The binder covers a largely acidic surface of a DUF7344 domain-containing protein from Natrinema: the end of one helix and the loop after it, flanked by neighboring helices and short strands. The binder is an antibody Fv. Every structure and binding outcome here comes from computation, and nothing has been measured.

Target: MVSVGRVLELLAEQRRRYALYCLEDRDDPLSVAELAAAVARMEQTDGEISADRRNRIELSLKHTHLPMVEQTSFVEYDSTASTVRLTDKPPAFEELLTVAETLEEPA

Starting Fv: VH: EVQLVESGGGLVQPGRSLRLSCTTSGFTTTYREMSWFRQAPGKGLEWVGFIRSKYFGYTAEYAAFVKGRFTISRDDSRSIAYLQMTSLKPEDTAVYYCSRKPQGMTHGAYWGQGTLVTVSS VL: DILMTQTPLSLSVTPGQPASISCKSSQSLDDGTVYIFLYWYLQKPGQSPQLLIYENSNRASGVPERFSGSGSGTDFTLKIRRVEAEDVGVYYCMQRSYDGHTFGQGTKVEIK

The two are predicted to dock like this:
Amino acid sequence: MVSVGRVLELLAEQRRRYALYCLEDRDDPLSVAELAAAVARMEQTDGEISADRRNRIELSLKHTHLPMVEQTSFVEYDSTASTVRLTDKPPAFEELLTVAETLEEPA
Amino acid sequence: EVQLVESGGGLVQPGRSLRLSCTTSGFTTTYREMSWFRQAPGKGLEWVGFIRSKYFGYTAEYAAFVKGRFTISRDDSRSIAYLQMTSLKPEDTAVYYCSRKPQGMTHGAYWGQGTLVTVSS
Amino acid sequence: DILMTQTPLSLSVTPGQPASISCKSSQSLDDGTVYIFLYWYLQKPGQSPQLLIYENSNRASGVPERFSGSGSGTDFTLKIRRVEAEDVGVYYCMQRSYDGHTFGQGTKVEIK
């Protein structure tokens, strides 16, 4: 059982929201490196993504954001394979994520 | 109400080009993978290709039998996807469907009603 | 491309009897993850395809419990516990991957 407070905490950080939006758009597990590249694209509007920036994002996903999301069981994170996917989320969380994506309209 | 409407089909001579459009409405966001499928009369379904969302750079993949001849593109501001077909062959005769991933966790897709392309002299 | 082979290509079924459709892939769909991206669609006469089963064994919203999917590796099965008149149409399996998708040839189900 996941509290409303825990859900809102997950959605409070933009990088976690961007990661969740990317995962929502995939049918298959995504490597953390691929996820980091997609998140970097969403955070930057000028086109090119440096290797350093992608690596920093990847490290933050591996060490901070994915472990937080995994605690709710909303993702399955395989740290050995370094892959992640969304699980079947509660409908309420699914609706909140969709509303957040709509309001944010990621560039 | 969610809708996908394909348009642009018709009769075309072999070797010519045709562009199909897929207009979507009723979706909360436009940021999802879009696919094209086809079905020749009396035959089974075939995947033609897809275009990924902006999150993945709008990259596209194609079935081998159309690669180099067909191009998928999209305009998210107008909620339209396109299938540009060139060097059309009689074997390309089919009903063409567009399909889009829904919002949320639902897998599978919403499908349009299709548009018929007939390639014949 | 991953080839998907369905058997049988046609079924004639008395209402209330079970039906079973096999789908075989040219390579394993179990690539070391817990996920199997294998899908079943029904195309009723004159209609666009509709999703029945996603990710091998999950029923799509609104799909009756009489439909179930199972399988692993290269061998997958759709079962209809008790066929009803509204179940007529052509059933397709499909695999989805990052680089593309492929359908089986279809299995036509008719009422006898």
């Amino acid at each position: 059982m996941v509290s409303v407070g825990r859900v809102l905490e997950l959605l409070a950080e933009q990088r976690r929201r961007y990661a969740l939006y990317c995962l929502e758009d995939r049918d298959d597990p995504l490597s953390v490196a691929e996820l980091a590249a997609a998140v970097a694209r969403m955070e930057q509007t000028d086109g090119e993504i440096s290797a350093d920036r992608r690596n920093r994002i990847e490290l933050s996903l591996k060490h901070t954001h994915l472990p937080m999301v995994e605690q709710t069981s909303f993702v399955e994170y395989d740290s050995t394979a370094s892959t992640v996917r969304l699980t079947d989320k509660p409908p309420a969380f699914e609706e909140l994520l969709t509303v957040a994506e709509t309001l944010e309209e990621p560039a | 109400e969610v809708q996908l409407v394909e348009s642009g089909g018709g009769l075309v001579q072999p070797g010519r080009s045709l562009r199909l459009s897929c207009t979507t409405s009723g979706f909360t966001t436009t940021y999802r993978e879009m696919s094209w499928f086809r079905q020749a009369p009396g035959k089974g379904l075939e995947w033609v290709g897809f275009i990924r969302s902006k999150y993945f750079g709008y990259t596209a993949e194609y079935a081998a039998f159309v690669k180099g001849r067909f191009t998928i593109s999209r305009d998210d501001s107008r909620s339209i996807a396109y299938l540009q077909m060139t060097s059309l062959k009689p074997e390309d005769t089919a009903v063409y469907y567009c399909s889009r991933k829904p919002q949320g966790m639902t897998h599978g897709a919403y499908w349009g009603q299709g548009t018929l392309v007939t390639v014949s002299s | 491309d991953i080839l998907m082979t369905q058997t049988p290509l046609s079924l004639s079924v008395t209402p209330g009897q079970p039906a079973s459709i096999s789908c075989k892939s040219s390579q394993s769909l179990d690539d070391g993850t817990v996920y199997i991206f294998l899908y079943w669609y029904l195309q009723k006469p004159g209609q666009s395809p509709q999703l029945l089963i996603y990710e091998n064994s999950n029923r799509a919203s609104g799909v009756p419990e009489r439909f179930s999917g199972s399988g692993s590796g290269t061998d997958f099965t759709l079962k209809i516990r008790r066929v009803e008149a509204e179940d007529v149409g052509v059933y397709y399996c499909m695999q989805r991957s990052y680089d593309g998708h492929t359908f089986g040839q279809g299995t036509k189900v008719e009422i006898k």

Numbering runs sequentially along each chain. Binder residues are labeled heavy or light, and all others belong to the target. At the start, the heavy CDRs cover the Y21 to D27 stretch and the helix carrying E94 and E101, while the light chain meets D27 to P29, E76 and R85. Each step modifies the incumbent, the best design so far.

## Step 1: light 35 and 96

Flagging light Y35E with light R96D: probably far looser than the incumbent. Light Y35 rests against P29 and R85 and hydrogen bonds to E76, while light R96 forms a salt bridge with D27. The variant has no reliable pose. Placing carboxylates near E76 and D27 plausibly causes repulsion, though neither substitution can be blamed individually.

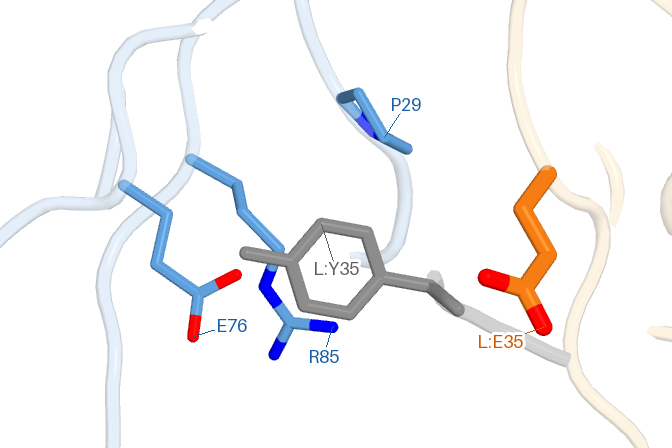
Light Y35E overlaid on the earlier pose near P29, E76 and R85, with the old side chain gray, the new one orange and target residues blue. Throughout, dashed lines are the polar contacts of just the one model drawn; the text counts only contacts that most of the models share.

## Step 2: heavy 28 and light 55

Here is the call for heavy T28N with light E55F: predicted binding is down. Heavy T28 lies against T98 and T102, and light E55 pairs with R85. Neither replacement keeps a stable contact, and the pose moves. Phenylalanine cannot replace the salt bridge, but the cost may come from either site.

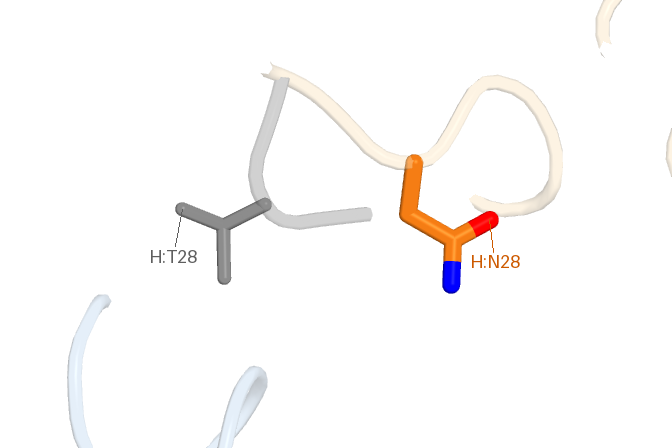
Heavy T28N, with the old binder overlaid on the new pose and no target residue near enough to draw.

## Step 3: heavy 103

The binder is changed by heavy Q103K, with no net effect on predicted binding. The CDR-H3 glutamine only grazes E24 and E94, whereas lysine packs against E24 and hydrogen bonds to its backbone. Heavy M105 loses its hold on E94, which may offset the gain. The incumbent stays.

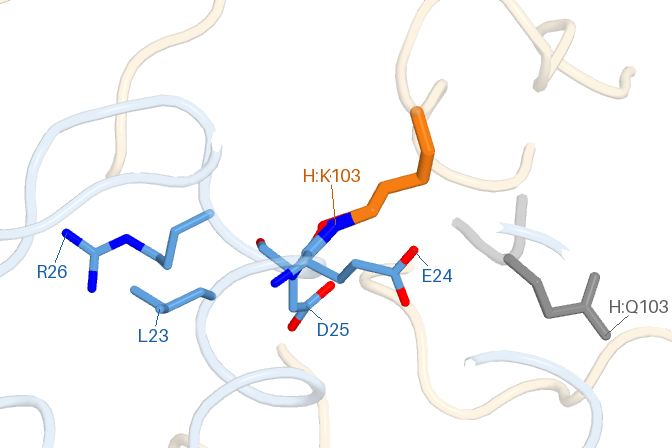
Heavy Q103K beside L23, E24, D25 and R26, with the old binder overlaid on the new pose.

## Step 4: heavy 101

The heavy K101A variant probably binds much less strongly. This CDR-H3 lysine forms a salt bridge with D27 and a hydrogen bond to the D25 backbone. Alanine can make neither, and no dependable pose emerges, suggesting that the lysine anchors the binder on this loop.

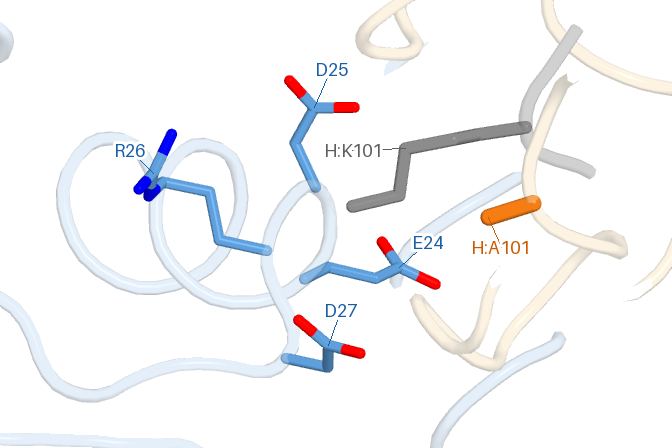
Heavy K101A with target E24, D25, R26 and D27.

## Step 5: heavy 31 and light 98

Put simply, heavy Y31F with light Y98R is predicted to make the binder stick more tightly. The heavy 31 ring moves from E105 to E101. Light 98 gives up packing against R26 and, as arginine, only brushes D28. Extra positive charge may suit this acidic surface, but the contacts do not clearly explain the gain. Both substitutions carry forward.

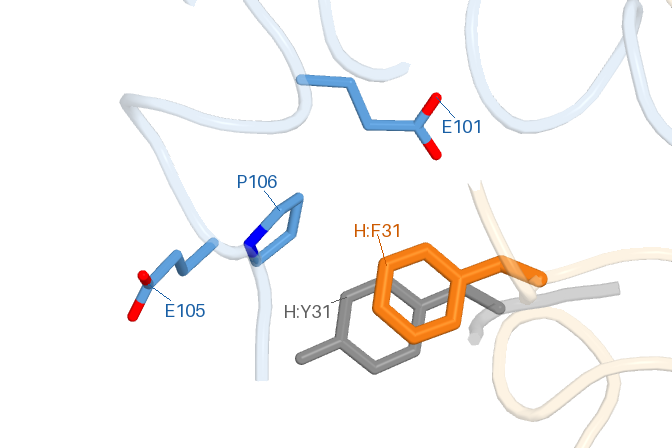
Heavy Y31F with target E101, E105 and P106.

## Step 6: heavy 31 and 101

For this binder, heavy F31G with heavy K101G is expected to hinder binding. Packing against E101 dwindles to a glancing touch, and the lysine's links to D27 and the E24 backbone vanish. Light R96 picks up a salt bridge with D28, apparently without making up the difference. The result fits step 4, although two side chains are removed here.

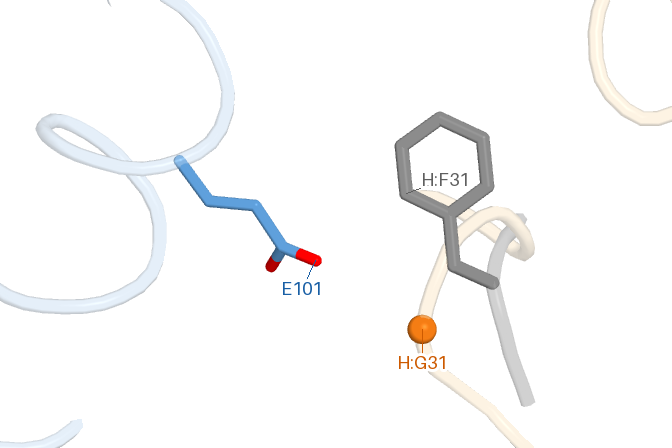
Heavy F31G with target E101.

## Step 7: heavy 32

Flagging heavy R32I: probably much looser than the incumbent. The CDR-H1 arginine lies against E24 and D25 and forms a salt bridge with E101. With isoleucine, the complex has no convincing pose. A short hydrocarbon side chain seems a poor substitute for the positive charge among these carboxylates.

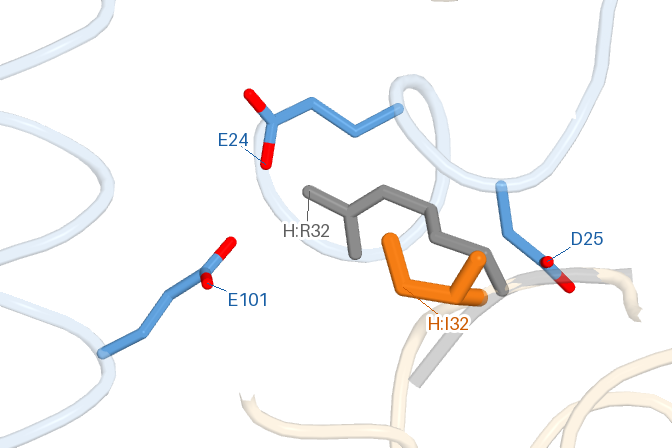
Heavy R32I with target E24, D25 and E101.

## Step 8: heavy 104

Here is the call for heavy G104N: modelled binding is up. Glycine offers only a backbone hydrogen bond to E24, while asparagine reaches E94, packing against it and hydrogen bonding to it. Next door, heavy M105 gains contact with T87 and D88, so better seating of CDR-H3 may contribute. This becomes the incumbent.

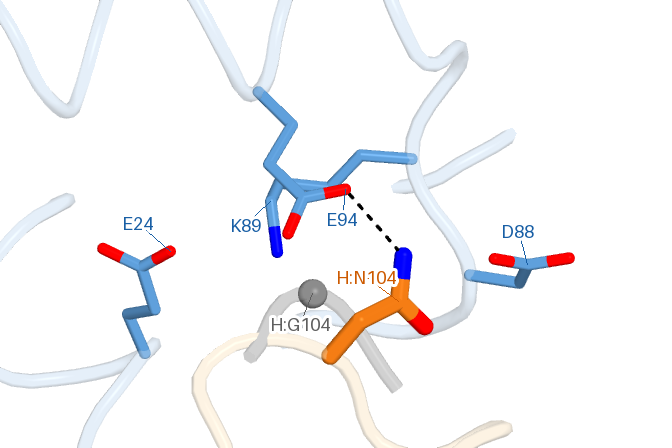
Heavy G104N with target E24, D88, K89 and E94.

## Step 9: heavy 30 and 32

The binder is changed by heavy T30S and heavy R32F, and what follows for predicted binding is severe impairment. Serine adds a hydrogen bond to E101 where threonine had no lasting contact. Phenylalanine, however, hardly reaches the target, and the arginine's salt bridges to E24 and E101 disappear. Given step 7, that loss is the likelier cause.

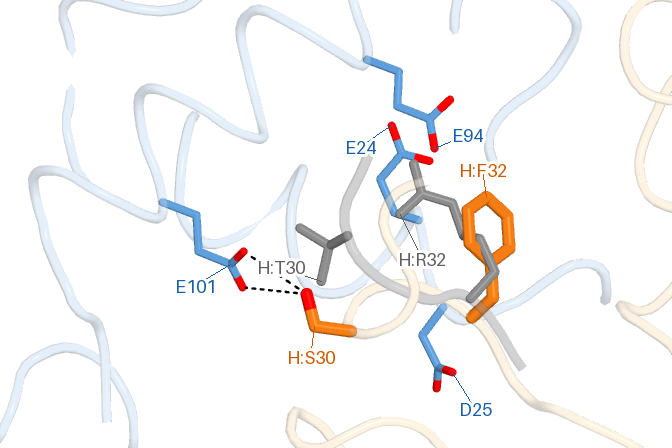
Heavy R32F and heavy T30S near E24, D25, E94 and E101, with the old binder overlaid on the new pose.

## Step 10: heavy 32

The heavy R32H variant probably binds far less strongly. Histidine is shorter than arginine and mostly neutral, and it only skims E24 and D25. The bridges to E24 and E101 go, as do the heavy K101 bridge to D27 and the heavy N104 bond to E94. In this incumbent, the arginine appears to steady the wider interface.

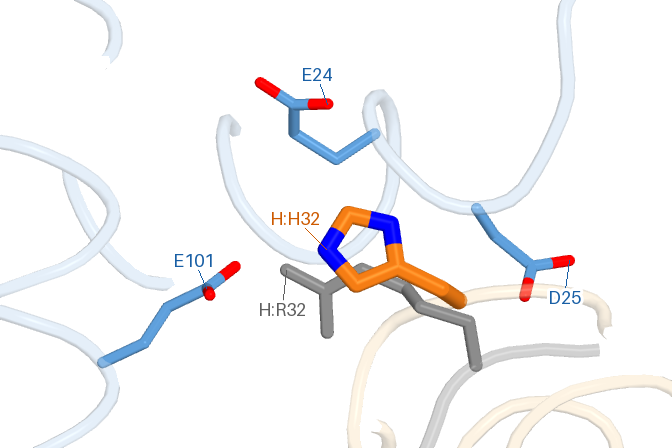
Heavy R32H with target E24, D25 and E101.

## Step 11: heavy 31 and 57

Put simply, heavy F31R with heavy G57E should, by prediction, tighten the binder's grip. Heavy F31 has no persistent contact by now. Arginine there forms salt bridges with E24 and E101, packs against Y21 and L97, and hydrogen bonds to T98. Heavy R32 gives up those same bridges and turns to D27 and the E24 backbone.

In CDR-H2, heavy E57 forms a salt bridge with R41, which glycine only grazed. Both substitutions match local charge, so the credit cannot be divided, and both carry forward.

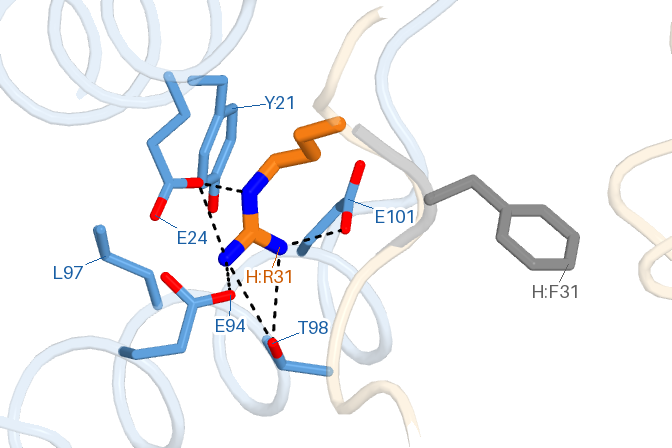
Heavy F31R among Y21, E24, E94, L97, T98 and E101, with the old binder overlaid on the new pose.

## Step 12: heavy 101 and light 35

For this binder, heavy K101R with light Y35Q is computed to be binding-neutral. Arginine keeps the D27 salt bridge, consistent with charge being what matters there. Glutamine still touches R85 but loses the tyrosine's contacts with P29 and E76, which seem dispensable in this pairing. The incumbent stays.

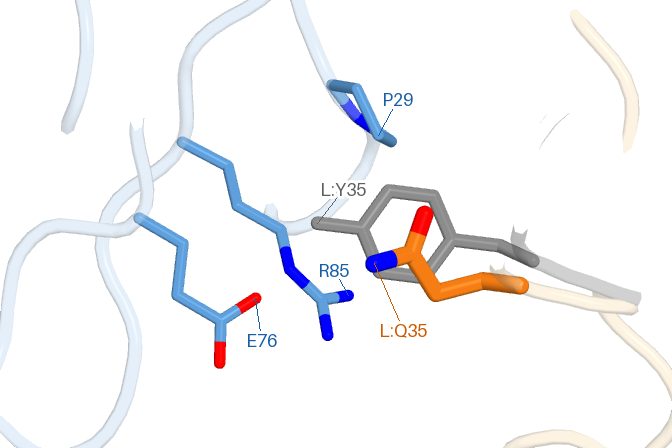
Light Y35Q with target P29, E76 and R85.

## Step 13: heavy 103 and light 39

Flagging heavy Q103Y with light Y39S: probably indistinguishable from the incumbent. Tyrosine at heavy 103 settles against P91 and E94, where glutamine made only fleeting contacts, but heavy M105 lets go of D88. Light 39 has no stable target contact in either form. Neither substitution is kept.

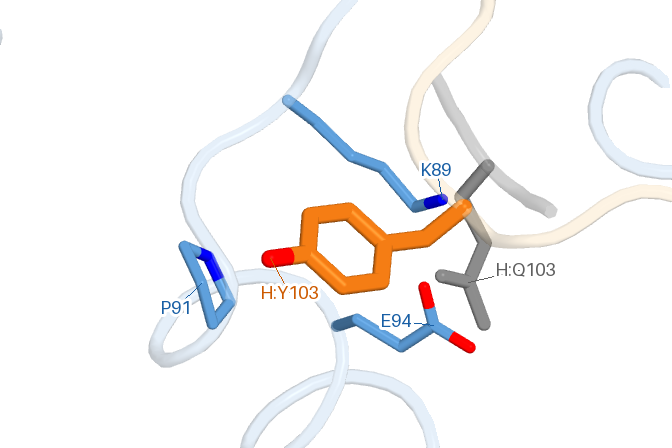
Heavy Q103Y with target K89, P91 and E94.

## Step 14: heavy 32

Here is the call for heavy R32F: predicted binding is flat. The ring packs against E24 and E94, replacing the arginine's links to D27 and the E24 backbone. The contrast with step 9 is instructive: heavy R31 now pairs with E24 and E101, which probably frees heavy 32 from that job. The incumbent keeps its arginine.

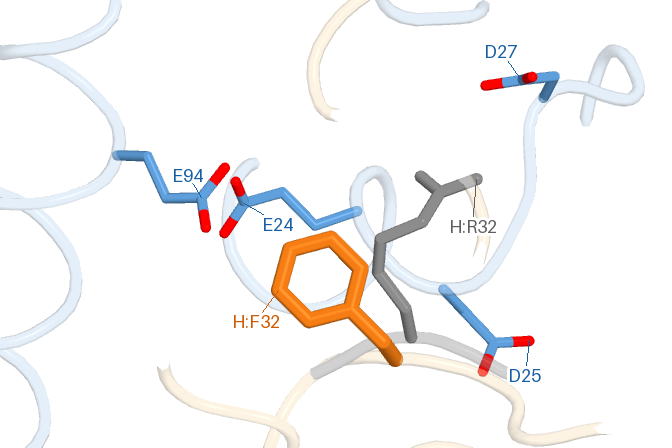
Heavy R32F with target E24, D25, D27 and E94.

## Step 15: light 96

The binder is changed by light R96V, leaving predicted binding about where it was. The arginine pairs with D28 but also sits near the positive R26. Valine, which only brushes R26, removes attraction and repulsion together, and the two may cancel. The incumbent stands.

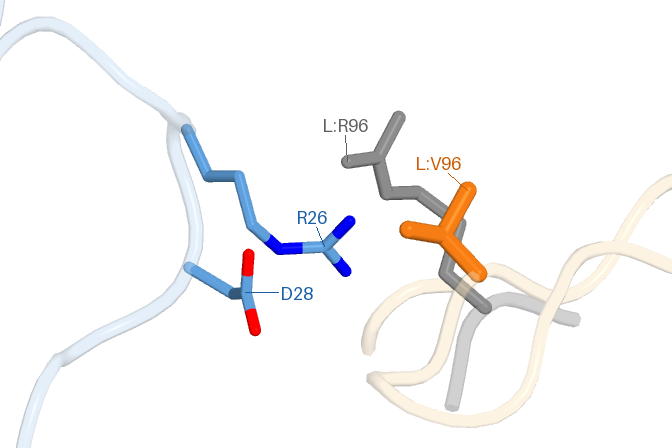
Light R96V with target R26 and D28.

## Step 16: light 34

The light V34L variant probably binds as strongly as the incumbent. Neither side chain makes lasting contact with the target from this CDR-L1 position, so the added carbon has little to act on. Valine stays.

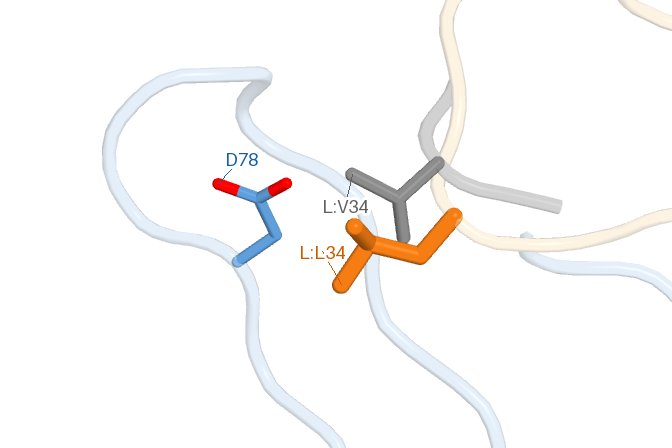
Light V34L with target D78.

## What the target wants

The best design is the one from step 11, carrying heavy Y31R, heavy G57E, heavy G104N and light Y98R. Its modelled interface is confident, and its predicted binding is far better than the start's.

Final Fv: VH: EVQLVESGGGLVQPGRSLRLSCTTSGFTTTRREMSWFRQAPGKGLEWVGFIRSKYFEYTAEYAAFVKGRFTISRDDSRSIAYLQMTSLKPEDTAVYYCSRKPQNMTHGAYWGQGTLVTVSS VL: DILMTQTPLSLSVTPGQPASISCKSSQSLDDGTVYIFLYWYLQKPGQSPQLLIYENSNRASGVPERFSGSGSGTDFTLKIRRVEAEDVGVYYCMQRSRDGHTFGQGTKVEIK

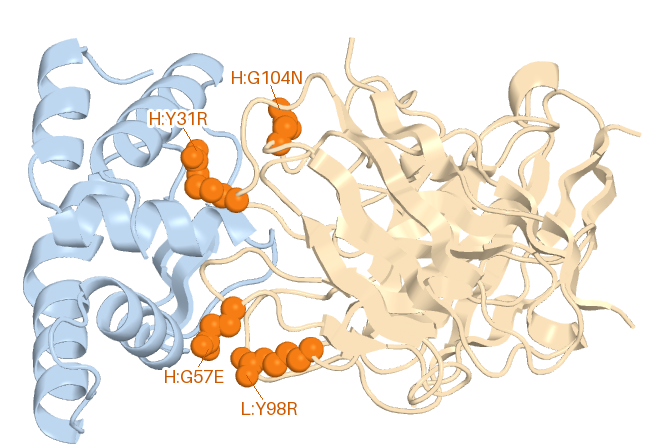
The final complex, with the target pale blue, the binder pale orange and side chains that differ from the start as orange spheres.

Above all, the predictions favor an arginine in CDR-H1 that reaches E24 and E101. Heavy 32 can supply it, and so can heavy 31, after which heavy 32 tolerates phenylalanine. They also favor lysine or arginine at heavy 101, facing D27. Asparagine is preferred to glycine at heavy 104, although its contact moves from E94 to D88 in the final model.

Acidic side chains fit opposite the target's arginines, with heavy E57 at R41 and light E55 at R85, though neither is tested alone. Heavy Y55 and heavy F56, never varied, provide aromatic packing over Y21, C22, L30, A38 and M42. Heavy 103 and light 34 accept the substitutions tried, and light 96 accepts valine, all without gain.

The predictions argue against leaving E24 and E101 without a positive partner, shrinking heavy 101 to alanine or glycine, combining heavy T28N with light E55F, or placing acids at both light 35 and light 96, near the target's own carboxylates.